# Editing a helical minibinder against a MoaD/ThiS family protein

## The target and its site

The target is a MoaD/ThiS family protein from the TACK group of archaea, and the sequence shown may be only one domain of it. Proteins of this family are best known as small sulfur carriers that work through a glycine-rich C-terminal tail.

Target sequence: MQVKVRAFGELAKVLGREITLDVPTGSTVGDLLAKLGKGEKLVWEAASGDYQEQRLIILLGGLNIQFLNKEKTKLNDGDTVSLLPPAGGG

The binder is a 94-residue minibinder, and it is the only chain that is edited.

Starting binder sequence: ESRVERIIIAAIKLVSEFKKSGYEVFRKILSSAIDTLQDILQDLREGKDDETEYKNLAKNYLQLFVEVLRSDPEFVEQIQSYIDRIEDFIEELA

A model of the two together, with the target as the first chain:
């Protein structure tokens, strides 16, 4: 299935503003992030500083996943996932 | 120009004014906020998705930004007026 990923600010400089990814049917947001993180692990670590309070803001269809099932939130074909950098991660 | 677009523009202007006030400790986070809000504004103007998506992006980002600003006890009194104005934008985006 195809999922669109939008990134903003400093994340866009690494990931691009918009990319389309193919993921297995039944994939979660966590699975999507792991696929993105394989090539961008150093950026994730630098941006977060390993602080949980500075986690990415992740929206699925306009809803913050912290109000869904967090990283276990299931994706559907044609979904858009938006990634915002941590505010303090400059 | 939609209501969400006007609020994001006003937020960028406020953060830019804050950056010009010369608090060097905040220079990087203020620049990052301007860049992020400008990217959201650009996508909103291009009509890449529903306006509600950009409302939620801006609201969630500004909420995190305020939390970061409030966490600096050395400057919180000096920047309180900026924090209050950002909170007003968050409320308008609710």
């Amino acid at each position: 299935m195809q999922v669109k990923v939008r990134a903003f600010g400093e994340l866009a400089k690494v990931l691009g503003r918009e990319i389309t990814l193919d993921v297995p049917t039944g994939s979660t947001v966590g699975d999507l992030l792991a696929k993105l993180g394989k090539g961008e692990k150093l950026v994730w670590e630098a941006a977060s500083g390993d602080y949980q309070e500075q986690r990415l803001i992740i929206l699925l269809g306009g809803l913050n996943i912290q109000f869904l099932n967090k990283e276990k939130t299931k994706l559907n074909d044609g979904d858009t996932v938006s990634l915002l950098p941590p505010a303090g991660g400059g | 120009e939609s209501r969400v677009e006007r609020i994001i523009i006003a937020a960028i202007k406020l953060v830019s004014e804050f950056k010009k006030s010369g608090y060097e400790v905040f220079r990087k986070i203020l620049s990052s906020a301007i860049d992020t809000l400008q990217d959201i504004l650009q996508d909103l103007r291009e009509g890449k998705d529903d306006e509600t998506e950009y409302k939620n992006l801006a609201k969630n980002y500004l909420q995190l930004f305020v939390e970061v600003l409030r966490s600096d006890p050395e400057f919180v009194e000096q920047i309180q007026s900026y924090i209050d104005r950002i909170e007003d934008f968050i409320e308008e985006l609710a």

All structures and outcomes on this page are computed, not measured, so whether any of these designs binds in reality is unknown.

The modelled site combines three kinds of surface. Target F8, I57, L59 and L84 form a greasy patch on the strands, with the polar S82 among them. Target R6 and R17 bring positive charge to one side. Target G61, G62 and N64 lie in a loop, while P85, P86, A87 and G88 lead into the C-terminal tail.

The binder meets this site with its second and third helices and the loop between them. On helix 2, I40 covers target F8 and L84, while D39 and D43 form salt bridges with target R17. In the loop, D49 pairs with target R6. On helix 3, L57 sits on the greasy patch, E53 and N56 hydrogen-bond to the target's glycine loop, and Y61, L64, F65 and V68 line up along the tail.

Each trial below is compared with the working design, meaning the best design so far.

## Trial 1: T36M

T36 sits mid-helix 2, facing the target, and makes only light contact with target F8, G9, L84 and P85. The edit replaces this small polar residue with a long, flexible, greasy one.

Mutant T36M; predicted target binding greatly diminished. The model no longer settles on a binding mode, so there are no new contacts to read. One likely reason is size: the closely approached spot may have no room for methionine. T36 stays.

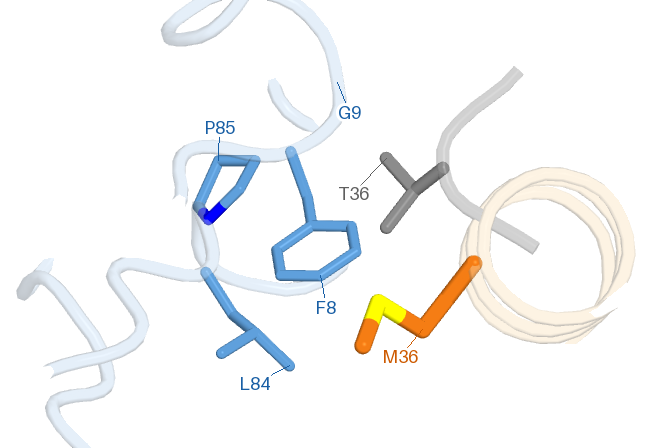
Close-up of T36M with target F8, G9, L84 and P85; the old side chain is gray, the new one orange and the target's residues blue. Only one of the repeated predictions is pictured each time, with dashes for its possible hydrogen bonds; the discussion ignores those that don't recur across predictions.

## Trial 2: T36Y/I40L

The same threonine, with its light contacts to target F8, G9, L84 and P85, becomes a bulky aromatic. One turn along helix 2, I40, which packs against target F8 and L84, becomes its isomer leucine.

When T36Y/I40L is introduced into the working design, predicted binding to the target is greatly weakened. Again no reliable interface emerges. The bulk of tyrosine at 36 is a plausible cause, but the two edits came together and neither can be blamed alone. Both are dropped.

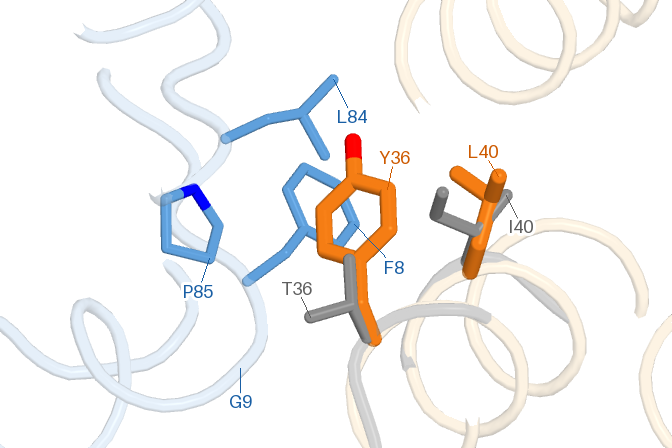
Close-up of T36Y and I40L, laid onto the earlier design's pose, with target F8, G9, L84 and P85.

## Trial 3: T36S/V68I

Here T36 shrinks slightly, to serine. V68, near the end of the interface on helix 3, packs against target A87 and gains one carbon as isoleucine.

It seems that the T36S/V68I variant binds the target less strongly than the working design, as far as the prediction goes. S36 keeps the same light contacts, and I68 reaches target R55 as well as A87. Binder I29 also gains packing on target A87, and Y61 on target I57. These contacts do not explain the loss. The working design is unchanged.

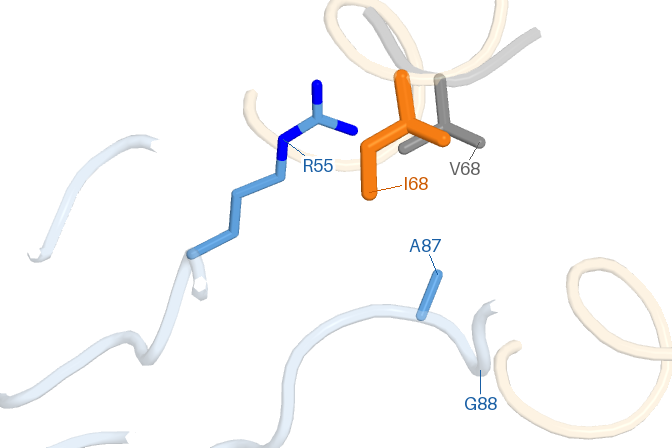
Close-up of V68I with target R55, A87 and G88.

## Trial 4: N60L

N60 is on helix 3, over the edge of the greasy patch. It packs on target I57 and L59 and also hydrogen-bonds to target N64. Leucine is similar in size but has no polar group to offer.

Mutant N60L; predicted target binding diminished. L60 still packs on target L59, but the contact with I57 and the hydrogen bond to N64 are gone, and neighboring binder N56 no longer packs on target G62. The likely reason is that target N64 loses its polar partner. N60 stays.

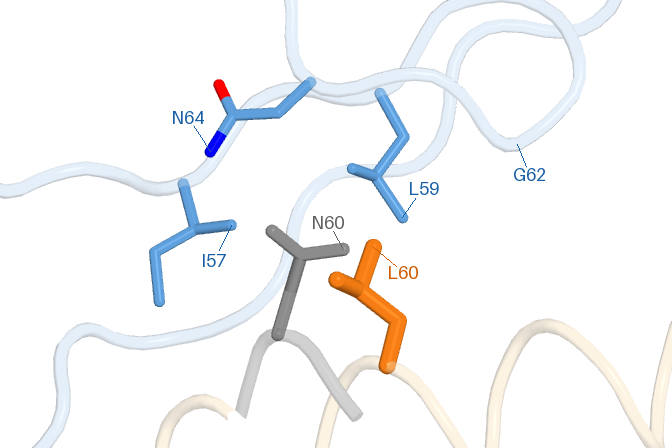
Close-up of N60L with target I57, L59, G62 and N64.

## Trial 5: T36Q

Position 36 is edited once more, this time to a residue that is polar like threonine but longer. The starting point is the same light touch on target F8, G9, L84 and P85.

When T36Q is introduced into the working design, predicted binding to the target is greatly weakened. The modelled complex loses its definition, as it does with methionine. Since glutamine is polar, greasiness alone cannot be the problem, and length remains the simpler suspect. T36 is kept.

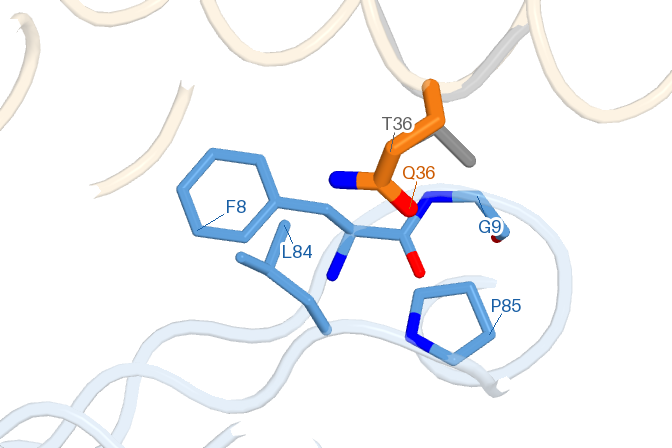
Close-up of T36Q, laid onto the earlier design's pose, with target F8, G9, L84 and P85.

## Trial 6: S32N/D43S

Both edits are on helix 2. S32 lightly touches target E10. D43 forms a salt bridge with target R17, and serine there would be small and uncharged.

It seems that the S32N/D43S variant binds the target much less strongly than the working design, according to the prediction. No dependable interface remains to compare. Losing the negative charge opposite target R17 is a reasonable explanation, though S32N may share in the effect. Neither edit is carried forward.

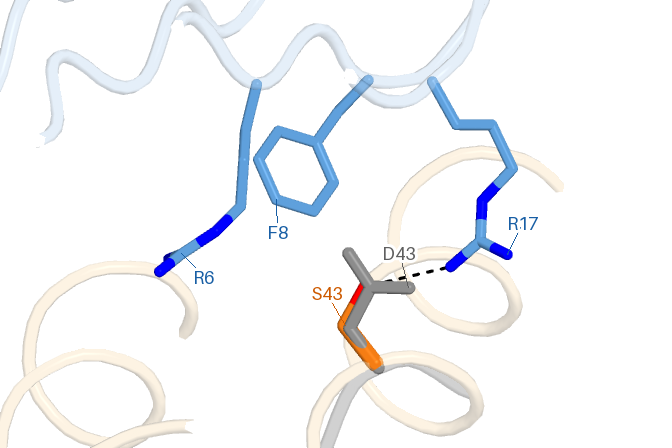
Close-up of D43S with target R6, F8 and R17.

## Trial 7: D39Y/L64M

D39 is a busy residue on helix 2: it forms a salt bridge with target R17, packs on F8 and R17, and hydrogen-bonds to the backbone of target G9, while its own backbone hydrogen-bonds to R17. It becomes tyrosine. On helix 3, L64, which packs on target I57, P86 and A87, becomes methionine.

Mutant D39Y/L64M; predicted target binding greatly diminished. The prediction finds no trustworthy placement for the binder. Tyrosine cannot supply the charge that aspartate sets against target R17, which probably matters, but the pair does not isolate it. Both positions revert.

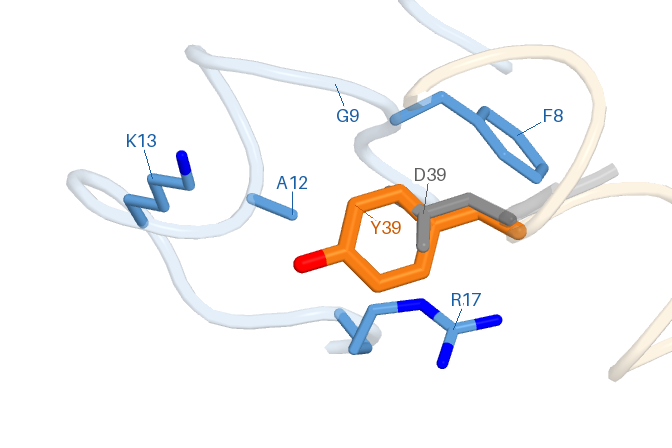
Close-up of D39Y with target F8, G9, A12, K13 and R17.

## Trial 8: I29T/V68H

These edits sit at the tail end of the site. I29, early in helix 2, packs on target G88, and V68, on helix 3, packs on target A87. The first becomes a smaller, more polar residue and the second a polar aromatic ring.

When I29T/V68H is introduced into the working design, predicted binding to the target is improved. T29 makes only light contact with target A87, G88 and G89, while H68 packs on both A87 and G88. Binder L64 loses its packing on A87. The broader contact of the histidine ring with the tail may be what helps, but the share of each edit is unknown. Both are carried forward.

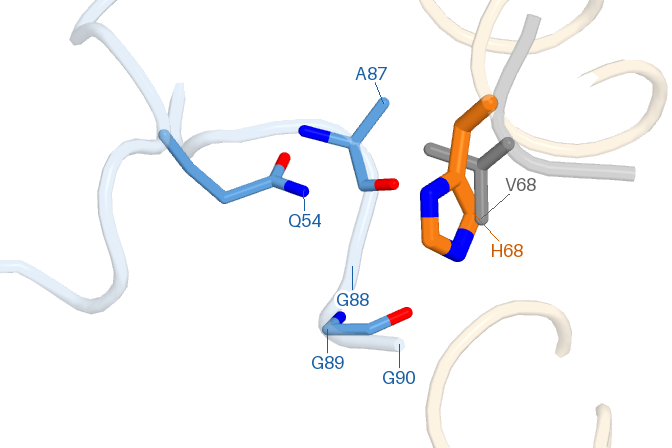
Close-up of V68H with target Q54, A87, G88, G89 and G90.

## Trial 9: S32A/L57Y

S32 lightly touches target E10 and P85, and alanine removes its hydroxyl. L57 is central to helix 3, packing on target F8, L59 and L84, and it becomes the larger tyrosine.

It seems that the S32A/L57Y variant binds the target much less strongly than the working design, in the model's view. The interface can no longer be placed with any certainty. A bulky ring carrying a hydroxyl probably suits this greasy spot less well than leucine, though S32A came along with it. The working design keeps S32 and L57.

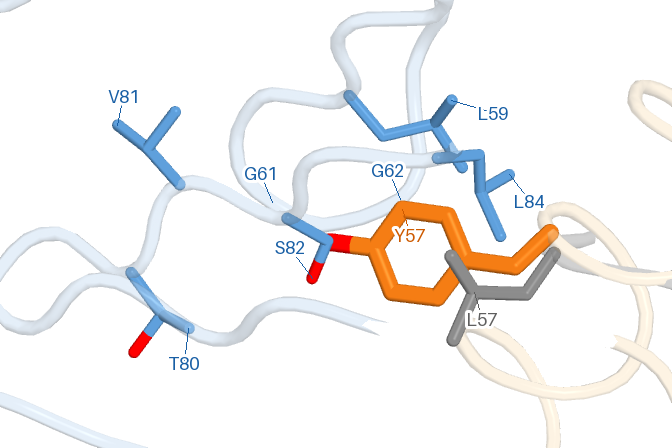
Close-up of L57Y, laid onto the earlier design's pose, with target L59, G61, G62, T80, V81, S82 and L84.

## Trial 10: I40L/Y61L

I40 now packs on target F8, and Y61, on helix 3, packs on target L84. Both become leucine, which changes the shape of one and removes the aromatic ring of the other.

Mutant I40L/Y61L; predicted target binding diminished. L40 still packs on target F8, but L61 only grazes L84. Hydrogen bonds also vanish elsewhere: binder Q42 to target R17, the backbone of K48 to R6, and E53 to the backbone of G62. Leucine offers less surface than tyrosine, which may explain the thinner contact at 61. Neither edit is kept.

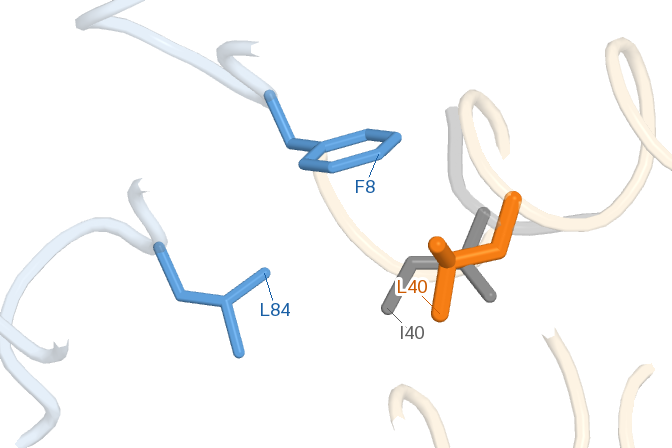
Close-up of I40L with target F8 and L84.

## Trial 11: I40F/L57H

The greasy core is edited from both helices. I40, packed on target F8, becomes phenylalanine. L57, packed on target F8, L59 and L84, becomes histidine.

When I40F/L57H is introduced into the working design, predicted binding to the target is greatly weakened. F40 packs on target F8 and L84, and H57 packs on L59 and S82 with a hydrogen bond to S82. Yet the whole pose shifts, and the hydrogen bonds from binder Q42 to target R17 and from E53 to G62 and S82 are lost. Placing a polar ring among greasy residues is a likely part of the cost. Both edits are dropped.

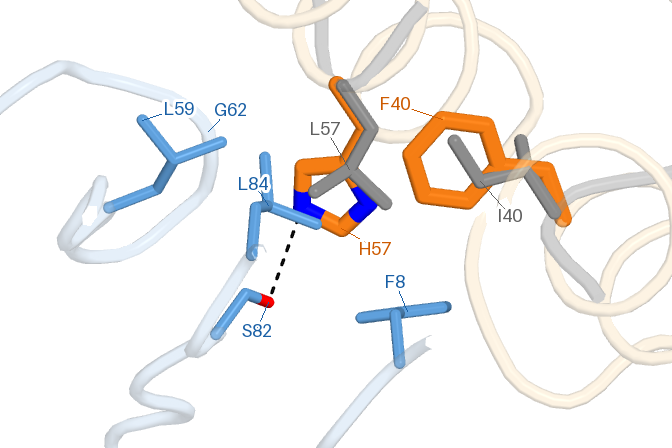
Close-up of L57H and I40F with target F8, L59, G62, S82 and L84.

## Trial 12: N56G/Y61N

N56, on helix 3, packs on target G62 and hydrogen-bonds to its backbone. Glycine leaves no side chain to do either. Y61, packed on target L84, becomes the small polar asparagine.

It seems that the N56G/Y61N variant is predicted to bind the target less strongly than the working design. G56 and N61 make only slight contact with the target, binder T36 loses its packing on target P85, and E53 loses its hydrogen bond to the G62 backbone. Both edits strip away side-chain contact, so either or both could be responsible. N56 and Y61 remain.

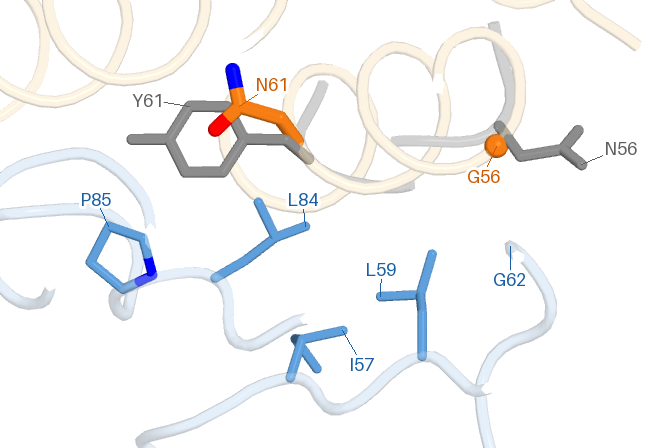
Close-up of N56G and Y61N with target I57, L59, G62, L84 and P85.

## Trial 13: K48M/E53H

K48 is in the loop between the helices, where its backbone hydrogen-bonds to target R6. E53, at the start of helix 3, hydrogen-bonds to the backbone of target G62 and to S82. They become methionine and histidine.

Mutant K48M/E53H; predicted target binding diminished. M48 lightly touches target R6 and E18, and H53 lightly touches G61, G62 and S82. Binder D43 gains a salt bridge with target R6, but D49 loses its own, and N56 loses its hydrogen bond to G62. The polar links given up probably outweigh the one gained. The working design stands.

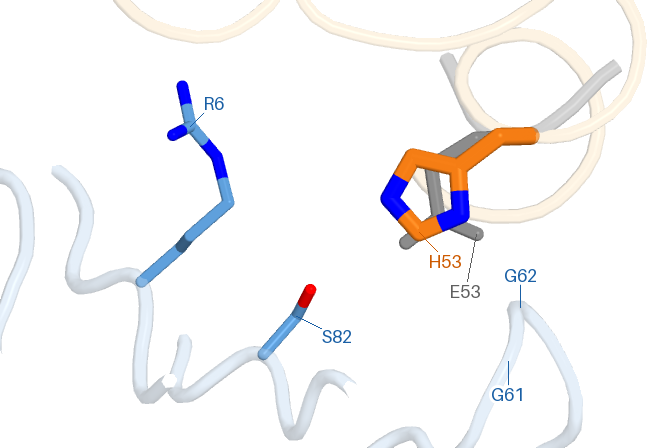
Close-up of E53H with target R6, G61, G62 and S82.

## Trial 14: E53V

Position 53 is now edited alone. Glutamate, with its hydrogen bonds to target S82 and the G62 backbone, becomes valine, which is small, greasy and unable to form either.

When E53V is introduced into the working design, predicted binding to the target is improved. V53 packs on target G62, while binder D49 loses its packing on target R6. A charged group facing uncharged partners may cost more to bury than its hydrogen bonds return. V53 joins the working design.

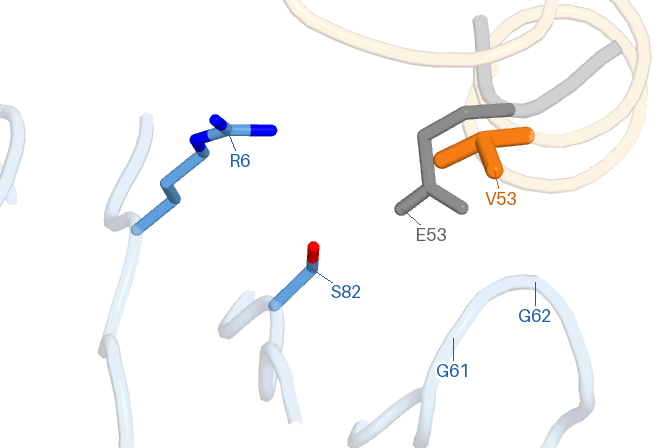
Close-up of E53V with target R6, G61, G62 and S82.

## Trial 15: K48R/N60P

K48, whose backbone hydrogen-bonds to target R6, becomes arginine, keeping its charge. N60, which packs on target I57 and hydrogen-bonds to N64, becomes proline in the middle of helix 3.

It seems that the K48R/N60P variant binds the target less strongly than the working design, by prediction. R48 forms a salt bridge with target E18 but sits near the like charge of R6. P60 keeps its packing on I57 without the bond to N64. Binder Y61 gains packing on I57, while V53 and H68 lose theirs on target G62 and A87. Proline disfavors a regular helix, which is a likely contributor. Both edits are set aside.

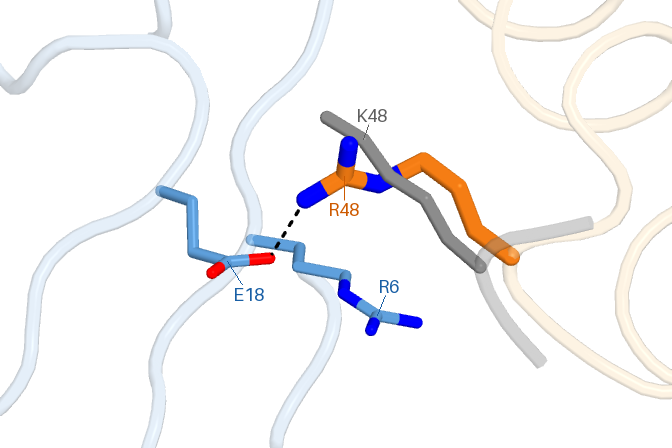
Close-up of K48R with target R6 and E18.

## Trial 16: L64S/F65L

These neighbors on helix 3 face the tail. L64 packs on target I57 and A87, and F65 only grazes A87. One becomes small and polar, the other a smaller greasy residue.

Mutant L64S/F65L; predicted target binding enhanced. S64 hydrogen-bonds to the backbone of target A87, and L65 packs on A87. Binder T29 now packs on target G88 and L57 on S82, though T36 loses its packing on P85. The pairing of a polar link with a greasy contact at A87 may account for the gain, with credit undivided. Both edits are carried forward.

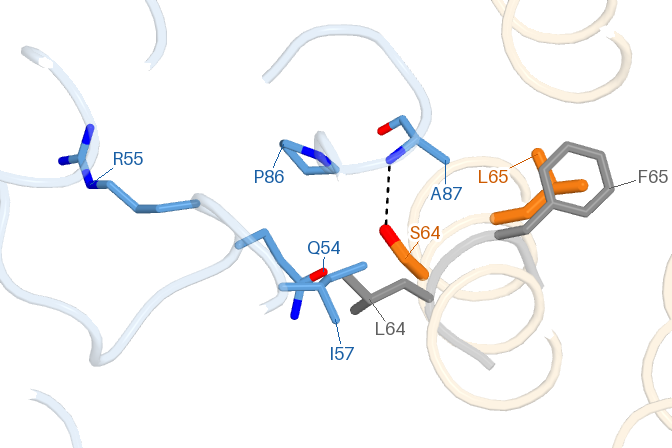
Close-up of L64S and F65L with target Q54, R55, I57, P86 and A87.

## Trial 17: K48I/R70K

K48 still bonds to target R6 through its backbone, and it becomes greasy isoleucine. R70, late in helix 3, has no steady contact with the target, and lysine keeps its charge.

When K48I/R70K is introduced into the working design, predicted binding to the target is left essentially unchanged. I48 packs on target R6, and K70 also lacks steady contact. Binder D43 gains a salt bridge with R6 as D49 loses one, a trade that may explain the near balance. The edits are not adopted.

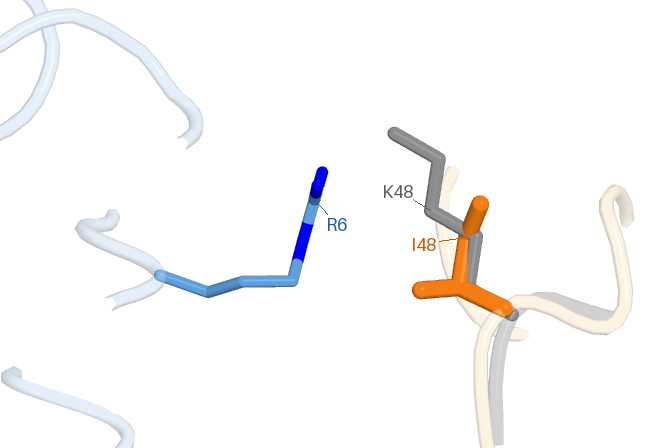
Close-up of K48I with target R6.

## The final design

The best design overall is the one from trial 16, carrying I29T, E53V, L64S, F65L and V68H. It is predicted to bind far more strongly than the start, and its modelled interface is confident.

Final binder sequence: ESRVERIIIAAIKLVSEFKKSGYEVFRKTLSSAIDTLQDILQDLREGKDDETVYKNLAKNYLQSLVEHLRSDPEFVEQIQSYIDRIEDFIEELA

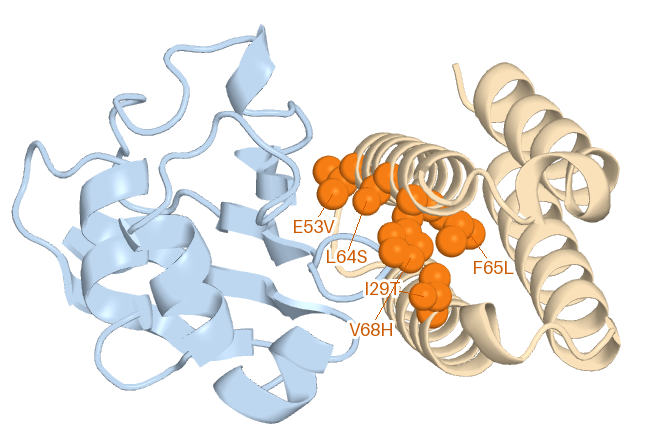
The whole final complex, with the target pale blue, the binder pale orange and the side chains that differ from the start shown as orange spheres.

## What this target wants from a binder

The predictions favor a greasy center with charged and polar contacts around it. At 57, leucine covers target F8, L59 and L84; tyrosine and histidine there both came with large predicted losses, though each had a partner edit. I40 supports this center, and neither leucine nor phenylalanine improved on it in combination.

On the basic side, the predictions favor acids: D39 and D43 for target R17, and D49 for R6. Position 48 works mainly through its backbone and tolerates isoleucine in the last trial, but no edit there brought a gain. Binder D35 lies close to the like charge of target E10, a possible weak point that no trial tested.

Position 36 calls for a small side chain. Methionine and glutamine each failed badly alone in the predictions, and even serine, paired with V68I, brought no benefit.

Along the glycine loop, small and greasy V53 is favored over glutamate, the clearest gain because it was tested alone. N60 should keep its polar link to target N64, as leucine alone weakened the prediction. N56 and Y61 also look worth keeping, though their evidence comes from paired edits.

At the tail, T29, S64, L65 and H68 together suit target A87 and G88, mixing polar groups with modest greasy contact. Their individual shares remain unresolved. The broad cautions are to avoid bulk at 36, polar rings at 57 and the loss of acids facing the arginines, and not to judge an edit by its hydrogen bonds alone.